Client: The target is a DUF5678 domain-containing protein from Chloroflexota.

Target sequence: MMTQTQVSLDAKLIESLRQVAAEQGKTLDQVFDDLAQQYIRQARREKIHREQEAYLAMHAELKDKYLGQHVAIHEGKLVDVDPDAGVLLQRVRQRFGRAPVMICEVREQPIPEFVIRSPRLEMPQ

Starting minibinder: NYVEYRIKPHPMIYTDLLEEVLTLLRALERAQELSASDEDFDEEIEELLERIFDLIEEIKEPFGEDAFEVEPEEKPDPNQ

A model of the two together, with the target as the first chain:
């Protein structure tokens, strides 16, 4: 089946957008594709931020149970756990499809930070 | 002196690219805890850091410039 769908939009709005798109060297299809992708990315980013807030609220409990494992947070809840992030991601994608799900490793600190030393400054003498 | 990088991933959708970056960061973190001091290992660590920074730039395209916070700081520590 074709994956095409229809929406109803104000004809005057579409004509104005077509003119702006033409002035920018874009087709209307390109403009809608860009706008839709931006809207979807922003909505997914906002959902992940809410899942992060839920994770932070749960961190002490998750640390006690799952330190060093990976957890998946969806709709404000812990939905899956696995020691292997790749295995977890596969299950999450199978179960939830494209829905944004937060996956992270449970560490001592709730917000991950990596401190890496560059050996370059230690080499020249 | 050496440079210390504090690298913080901000919340983003989990992808294979993000997992590769996090895997490399974990590996570097562990190697430095084990005190690898061979000059050949230092070169490999520097190459991995360069790869990590390249991958972080790739991640910033779809997720924005704030996807990672990278904070370099020069430190006065002569020990290896």
């Amino acid at each position: 089946m074709m994956t095409q769908t229809q929406v109803s939009l104000d004809a005057k709005l579409i004509e104005s957008l077509r003119q702006v798109a033409a002035e920018q060297g874009k087709t209307l299809d390109q403009v809608f594709d860009d706008l839709a992708q931006q809207y979807i990315r922003q909505a997914r980013r906002e959902k992940i931020h809410r899942e992060q807030e839920a994770y932070l609220a749960m961190h002490a409990e998750l640390k006690d149970k799952y330190l060093g494992q990976h957890v998946a947070i969806h709709e404000g809840k812990l939905v899956d756990v696995d020691p292997d992030a790749g295995v977890l991601l596969q299950r999450v994608r199978q179960r939830f499809g494209r829905a944004p799900v937060m996956i992270c490793e449970v560490r001592e600190q709730p917000i991950p930070e990596f401190v890496i030393r560059s050996p370059r400054l230690e080499m020249p003498q | 002196n050496y440079v210390e990088y504090r690298i913080k991933p901000h919340p983003m959708i989990y992808t294979d690219l993000l997992e590769e970056v996090l895997t490399l960061l974990r590996a570097l973190e562990r190697a430095q805890e084990l005190s690898a001091s061979d000059e050949d290992f230092d070169e490999e660590i520097e190459e991995l850091l360069e790869r990590i920074f390249d991958l972080i730039e790739e991640i910033k395209e779809p997720f924005g410039e704030d996807a990672f916070e990278v904070e370099p700081e020069e430190k006065p520590d002569p020990n290896q």

Consultant: All structures and binding effects here are model predictions, not experimental findings.

Client: The first step is p.Pro11Arg + p.Leu25Ile. Binder Pro11, in a loop, touches target Gln52, and Leu25, in helix 1, rests against target Phe114. What happens?

Consultant: The modelled interaction gets weaker, and the binder has no reliable placement. Losing proline's rigidity or reshaping the Phe114 contact could each be responsible. The starting design stays the baseline.

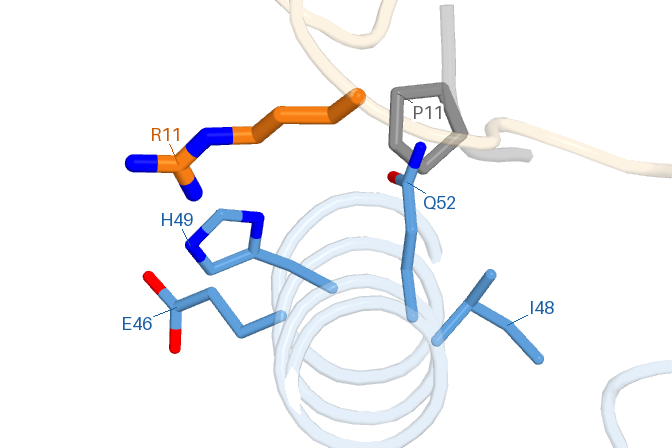
Binder p.Pro11Arg near target Ile48, His49 and Gln52, with the old side chain gray, the new one orange and target residues blue. Dashes in these pictures mark polar contacts in a single prediction; the description keeps to bonds found in a majority of the models.

Client: What about p.Val3Ile + p.Ile13Leu + p.Asp42Tyr + p.Leu49Phe? Binder Val3, in strand 1, pairs its backbone with target Ser118, and loop residue Ile13 touches target Arg44, Ile48 and Pro100. In helix 2, Asp42 meets target Pro119, and Leu49 meets target Ile116 and Ser118.

Consultant: Predicted binding is about the same, so the baseline stands. The pose shifts: Ile3 keeps the pairing, Leu13 lies against target Pro100 and Val101, Tyr42 extends to target Arg120 and Met123, and Phe49 spans target Ile116 to Pro119. Binder Glu29 loses its salt bridge to target Arg107, so gains and losses may cancel.

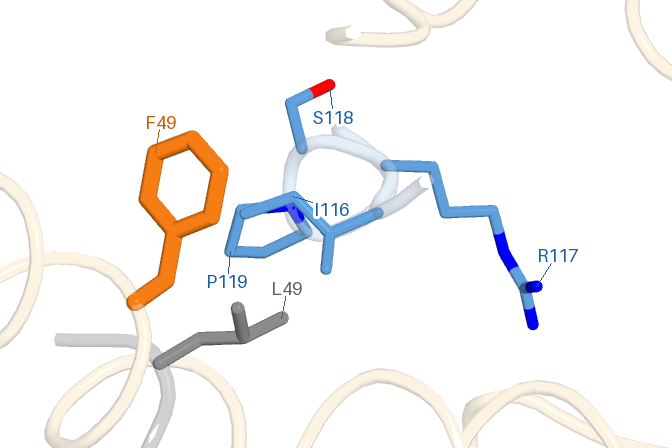
Binder p.Leu49Phe beside target Ile116, Arg117, Ser118 and Pro119.

Client: Next is p.Asn1Ser + p.Lys8Arg + p.Pro9Met + p.Glu29Asp. Binder Asn1 has no lasting contact. In strand 1, Lys8 touches target Glu113, and Pro9 touches target Pro112 and Phe114. Glu29, in helix 1, has that bridge to Arg107.

Consultant: This combination is expected to hurt, and no dependable pose emerges. Methionine may fit poorly where the compact proline ring sat, or aspartate may be too short for the bridge. None of it is kept.

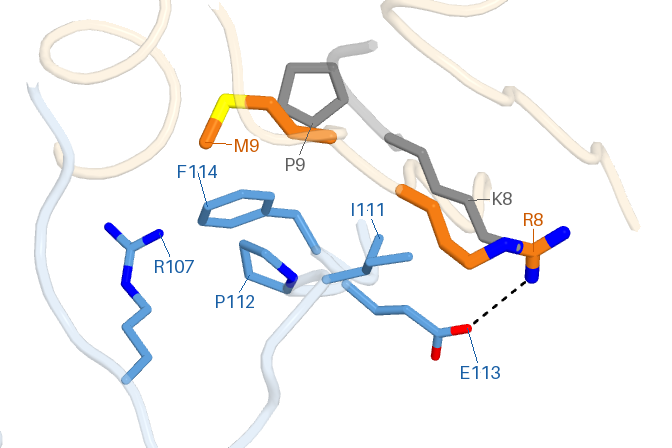
Binder p.Pro9Met and p.Lys8Arg near target Arg107, Pro112, Glu113 and Phe114.

Client: And p.Glu4Arg + p.Pro9Ser + p.Pro11Ser + p.Arg26Met? Binder Glu4, in strand 1, touches target Val115, while the prolines meet target Pro112, Phe114 and Gln52. Arg26, in helix 1, hydrogen-bonds to target His70 and bridges to Glu105, but sits near the like-charged Arg107.

Consultant: The variant is predicted to bind worse and is dropped. Its position on the target is uncertain. Replacing both prolines could loosen the end of the strand and its loop, though the other substitutions may contribute.

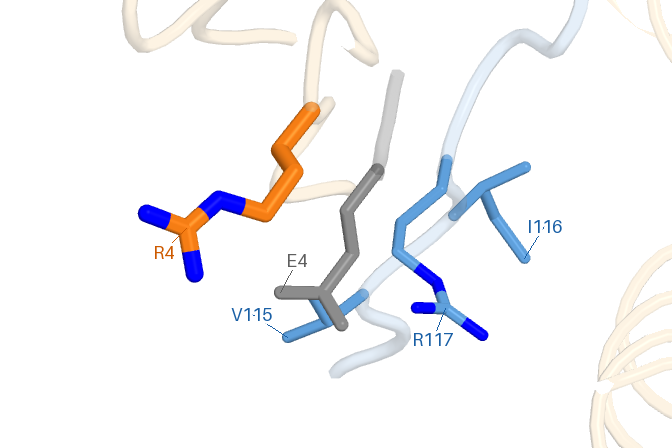
Binder p.Glu4Arg beside target Val115, Ile116 and Arg117.

Client: How about p.Asn1Phe + p.Tyr2Glu + p.Arg6Gly + p.Gly64Ile? Besides the terminal Asn1, these replace binder strand residues Tyr2, which lies against target Arg117, and Arg6, which touches target Val115 and bridges to Glu113. Loop residue Gly64 only grazes target Arg45.

Consultant: The modelled interaction weakens, with no trustworthy pose, so the baseline holds. Glycine cannot form the salt bridge and is a poor strand former, making it a plausible but unproven cause.

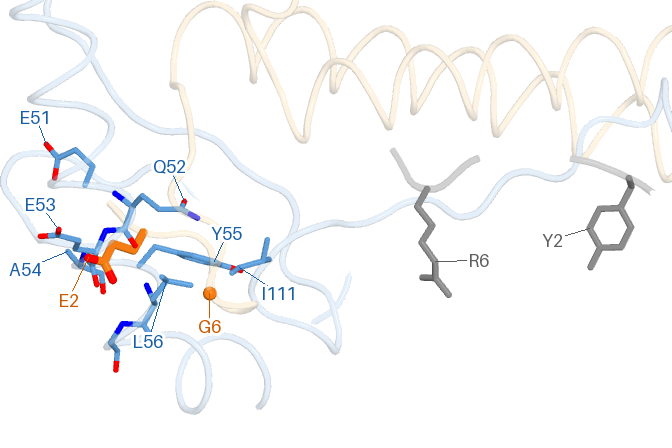
Binder p.Tyr2Glu and p.Arg6Gly, with the variant laid onto the baseline pose and target Glu51 to Ala57 and Ile111 drawn.

Client: What does p.Ile7Gln + p.Pro9Val do? Binder Ile7 pairs its backbone with target Phe114, and Pro9 sits against that residue and Pro112.

Consultant: It is expected to hurt and is set aside. The binder finds no convincing placement. A polar glutamine may suit this hydrophobic stretch poorly, and valine lacks proline's backbone constraint.

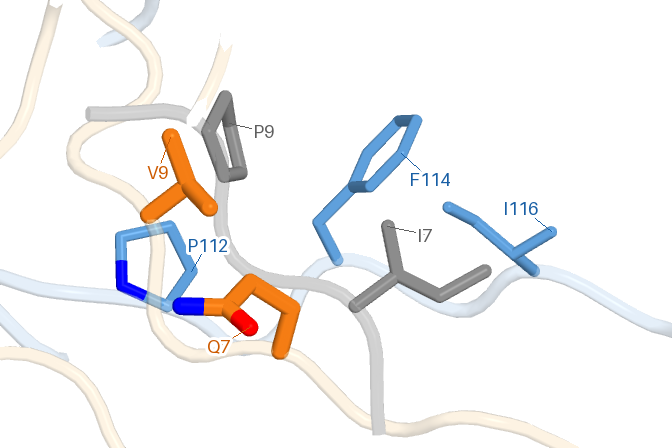
Binder p.Ile7Gln and p.Pro9Val near target Pro112, Phe114 and Ile116.

Client: Then comes p.Arg6Lys + p.Asp77Phe. Binder Arg6 meets target Glu113 and Val115, while Asp77, in the tail, makes no stable contact.

Consultant: Predicted binding is worse, and the pose is unresolved. Lysine keeps the charge but lacks arginine's broad hydrogen-bonding group, which may matter, although the new phenylalanine cannot be excluded. The baseline is unchanged.

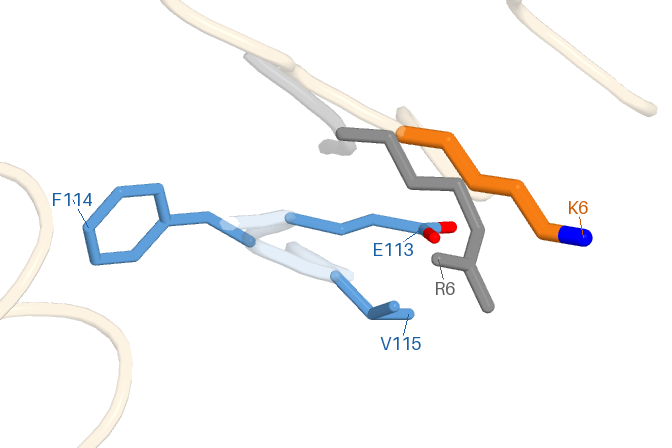
Binder p.Arg6Lys beside target Glu113, Phe114 and Val115.

Client: What about p.Tyr14Leu alone? This binder loop residue touches target Ala85, Leu89 and Ile103.

Consultant: The modelled interaction gets weaker, leaving no clear pose, so tyrosine stays. In this background, the smaller leucine may cover too little of that hydrophobic patch.

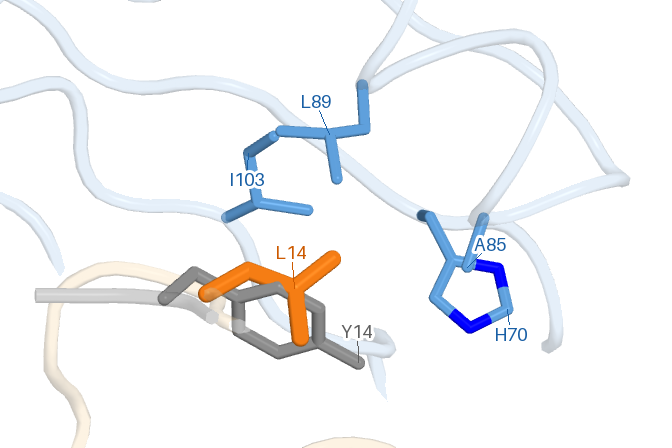
Binder p.Tyr14Leu near target His70, Ala85, Leu89 and Ile103.

Client: And p.Lys8Arg + p.Ile13Asn + p.Arg26Phe + p.Glu71Lys? Binder Lys8 touches target Glu113, Ile13 meets target Arg44, Ile48 and Pro100, and Arg26 engages target His70 and Glu105. Glu71, in strand 2, has no regular contact.

Consultant: This one is predicted to bind worse and is discarded. Without a reliable pose, the cause is unclear. Asparagine offers less nonpolar surface, and phenylalanine cannot pair with a charged neighbour.

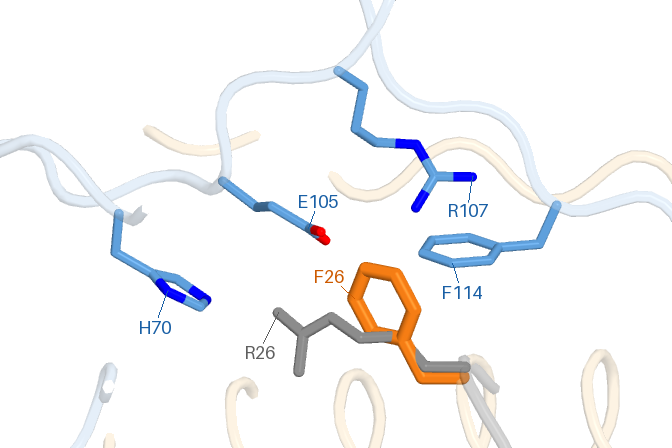
Binder p.Arg26Phe, with the variant laid onto the baseline pose, near target His70, Glu105, Arg107 and Phe114.

Client: Next is p.Asp16Pro + p.Glu19Gln, in helix 1. Binder Asp16 only brushes target Leu89, and Glu19 lightly touches target Ala85.

Consultant: The modelled interaction gets stronger, and this becomes the baseline. Pro16 has no persistent contact, while Gln19 skims target Ala85 and Gly86. Such faint contacts explain little. Proline might steady the start of the helix, or shedding negative charge might help.

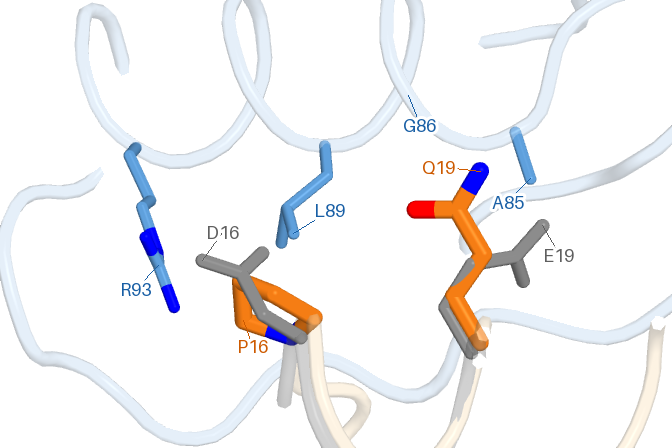
Binder p.Glu19Gln and p.Asp16Pro near target Ala85, Gly86, Leu89 and Arg93.

Client: What happens with p.His10Lys? Binder His10 sits in a loop, without a lasting hold on the target.

Consultant: It is expected to hurt, so histidine stays. Lys10 makes no stable contact either, but binder Phe63 loses its backbone hydrogen bond to target Arg45. Any effect is probably indirect.

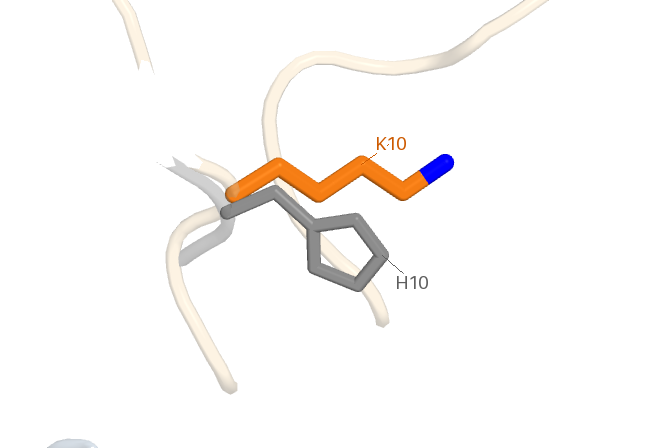
Binder p.His10Lys, with no target residue close enough to draw.

Client: And p.Ile13Glu? Binder Ile13 lies against target Arg44, Ile48 and Pro100.

Consultant: The design is predicted to bind better and becomes the baseline. Glu13 keeps those contacts and adds a salt bridge to Arg44, while binder Val3 picks up target Met123. Glutamate probably suits this mixed site because its carbon stem touches the nonpolar residues while its tip pairs with arginine.

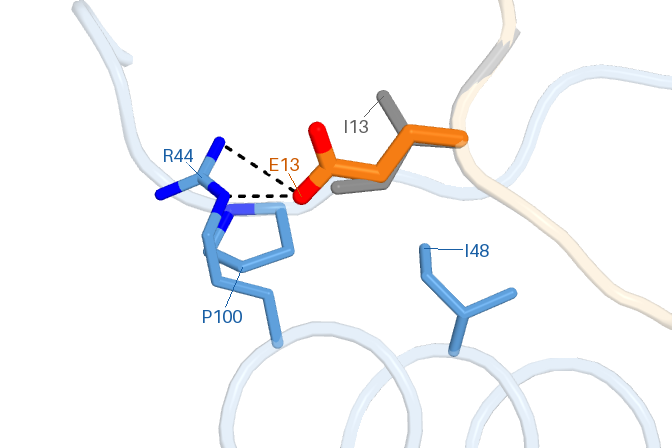
Binder p.Ile13Glu beside target Arg44, Ile48 and Pro100.

Client: How does p.Leu25Tyr fare? Binder Leu25 rests on target Phe114.

Consultant: The modelled interaction gets much weaker, so leucine remains. Tyr25 touches target Phe114 and Ile116 and hydrogen-bonds to the Val115 backbone. However, binder Val3 loses target Met123, and Glu29 loses its bridge to target Arg107. The bulky ring may disturb the fit around it, despite making new contacts itself.

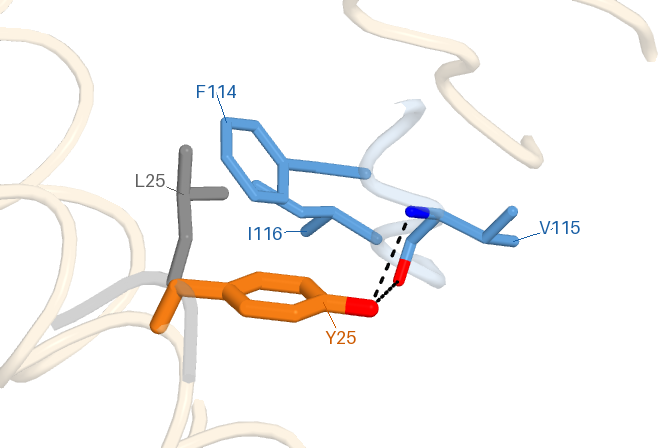
Binder p.Leu25Tyr beside target Phe114, Val115 and Ile116.

Client: What about p.Pro62Glu? Binder Pro62, in helix 2, makes a backbone hydrogen bond to target Arg41.

Consultant: It is expected to help, and it joins the baseline. Glu62 has no consistent target contact, and binder Lys8 loses target Glu113, so the contacts do not explain the gain. Removing a proline may let the helix form more regularly.

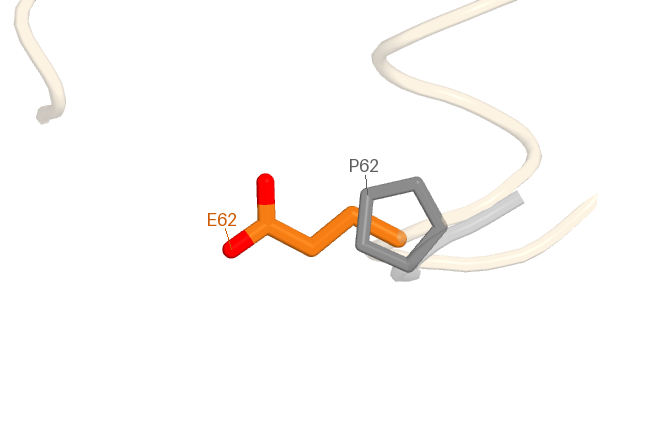
Binder p.Pro62Glu, with no target residue near enough to show.

Client: Then there is p.Pro9Ala + p.Glu13Leu + p.Pro16Asp + p.Glu29Lys. Binder Pro9 touches target Pro112 and Phe114, Glu13 touches target Ile48 and bridges to Arg44, and Pro16 has no stable contact. Glu29 bridges to target Arg107 and touches Phe114.

Consultant: The variant is predicted to bind far worse, with no credible pose, and the baseline stays. Leucine gives up the Arg44 bridge, lysine would bring positive charge toward Arg107, and both prolines are gone. Their separate effects are unknown.

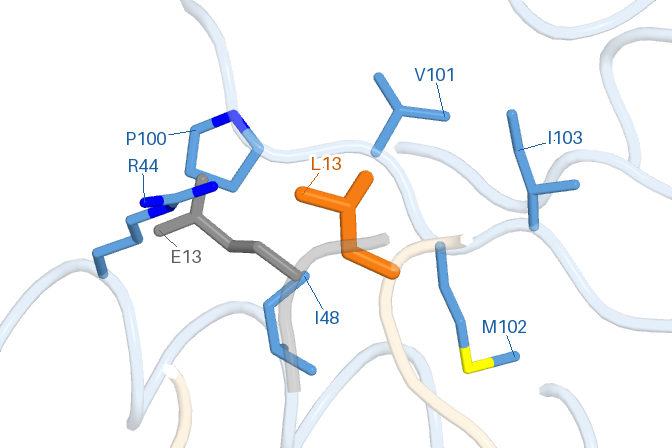
Binder p.Glu13Leu near target Arg44, Ile48 and Pro100 to Ile103.

Client: And p.Tyr14Leu + p.Leu25Met + p.Arg26Glu + p.Glu29Gln? Binder Tyr14 now touches target Ala85 and Ile103, and Leu25 touches target Phe114. Arg26 bridges to target Glu105 but sits near Arg107, while Glu29 bridges to that arginine and touches Phe114.

Consultant: Together they strengthen the modelled interaction and give a new baseline. Leu14 keeps target Ile103, and Met25 keeps Phe114. Glu26 takes over the Arg107 bridge and touches Phe114, though it lies near the like-charged Glu105. Gln29 touches target Val115 and hydrogen-bonds to its backbone. Binder Ile7 and Ile52 gain target Ile116, while Gln32 loses it, and Pro11 loses target His49.

Moving the acid to binder position 26 may free position 29 to engage the target's backbone, but no substitution can take the credit alone. Since p.Tyr14Leu is predicted to hurt by itself in the starting design, it may depend on context or simply be outweighed here.

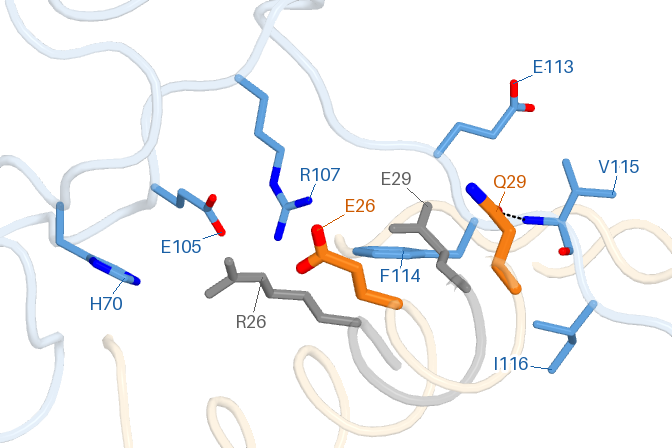
Binder p.Arg26Glu and p.Glu29Gln near target His70, Glu105, Arg107, Phe114 and Val115.

Client: Which design is best overall?

Consultant: That one, which is predicted to bind far better than the start, with a confidently modelled interface. It carries p.Ile13Glu + p.Tyr14Leu + p.Asp16Pro + p.Glu19Gln + p.Leu25Met + p.Arg26Glu + p.Glu29Gln + p.Pro62Glu.

Final sequence: NYVEYRIKPHPMELTPLLQEVLTLMEALQRAQELSASDEDFDEEIEELLERIFDLIEEIKEEFGEDAFEVEPEEKPDPNQ

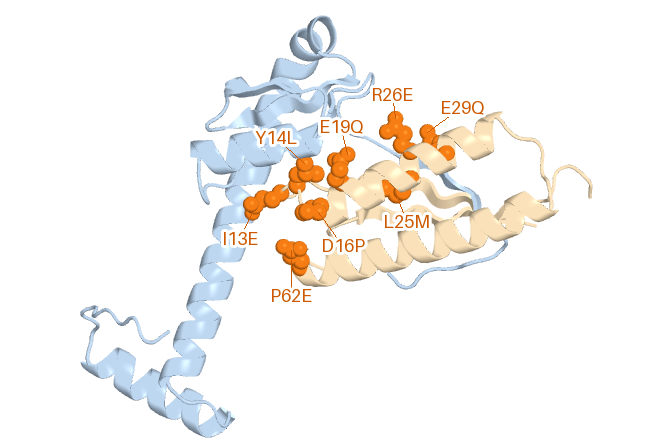
The whole final complex, with the target pale blue, the binder pale orange and side chains that differ from the start as orange spheres.

Client: What does this target want from a binder?

Consultant: The predictions favor a strand whose backbone pairs with the target's, through binder Val3, Tyr5 and Ile7 opposite target Ser118, Ile116 and Phe114. Nonpolar side chains surround that pairing: binder Pro9, Leu22 and Met25 cover target Phe114, while Leu28, Leu49, Ile52 and Phe53 cover target Ile116.

Around this core, they favor complementary charges, with binder Arg6 facing target Glu113, Glu13 facing target Arg44, and Glu26 facing target Arg107. Glutamines at binder positions 29 and 32 hydrogen-bond to the target's backbone, and a hydrophobic residue at 14 meets target Ile103.

The predictions argue against tyrosine at binder position 25, lysine at 10, and shrinking Tyr14 alone in the starting design. They also favor keeping binder Arg6 and Pro9, though less certainly, since every replacement there comes with other substitutions.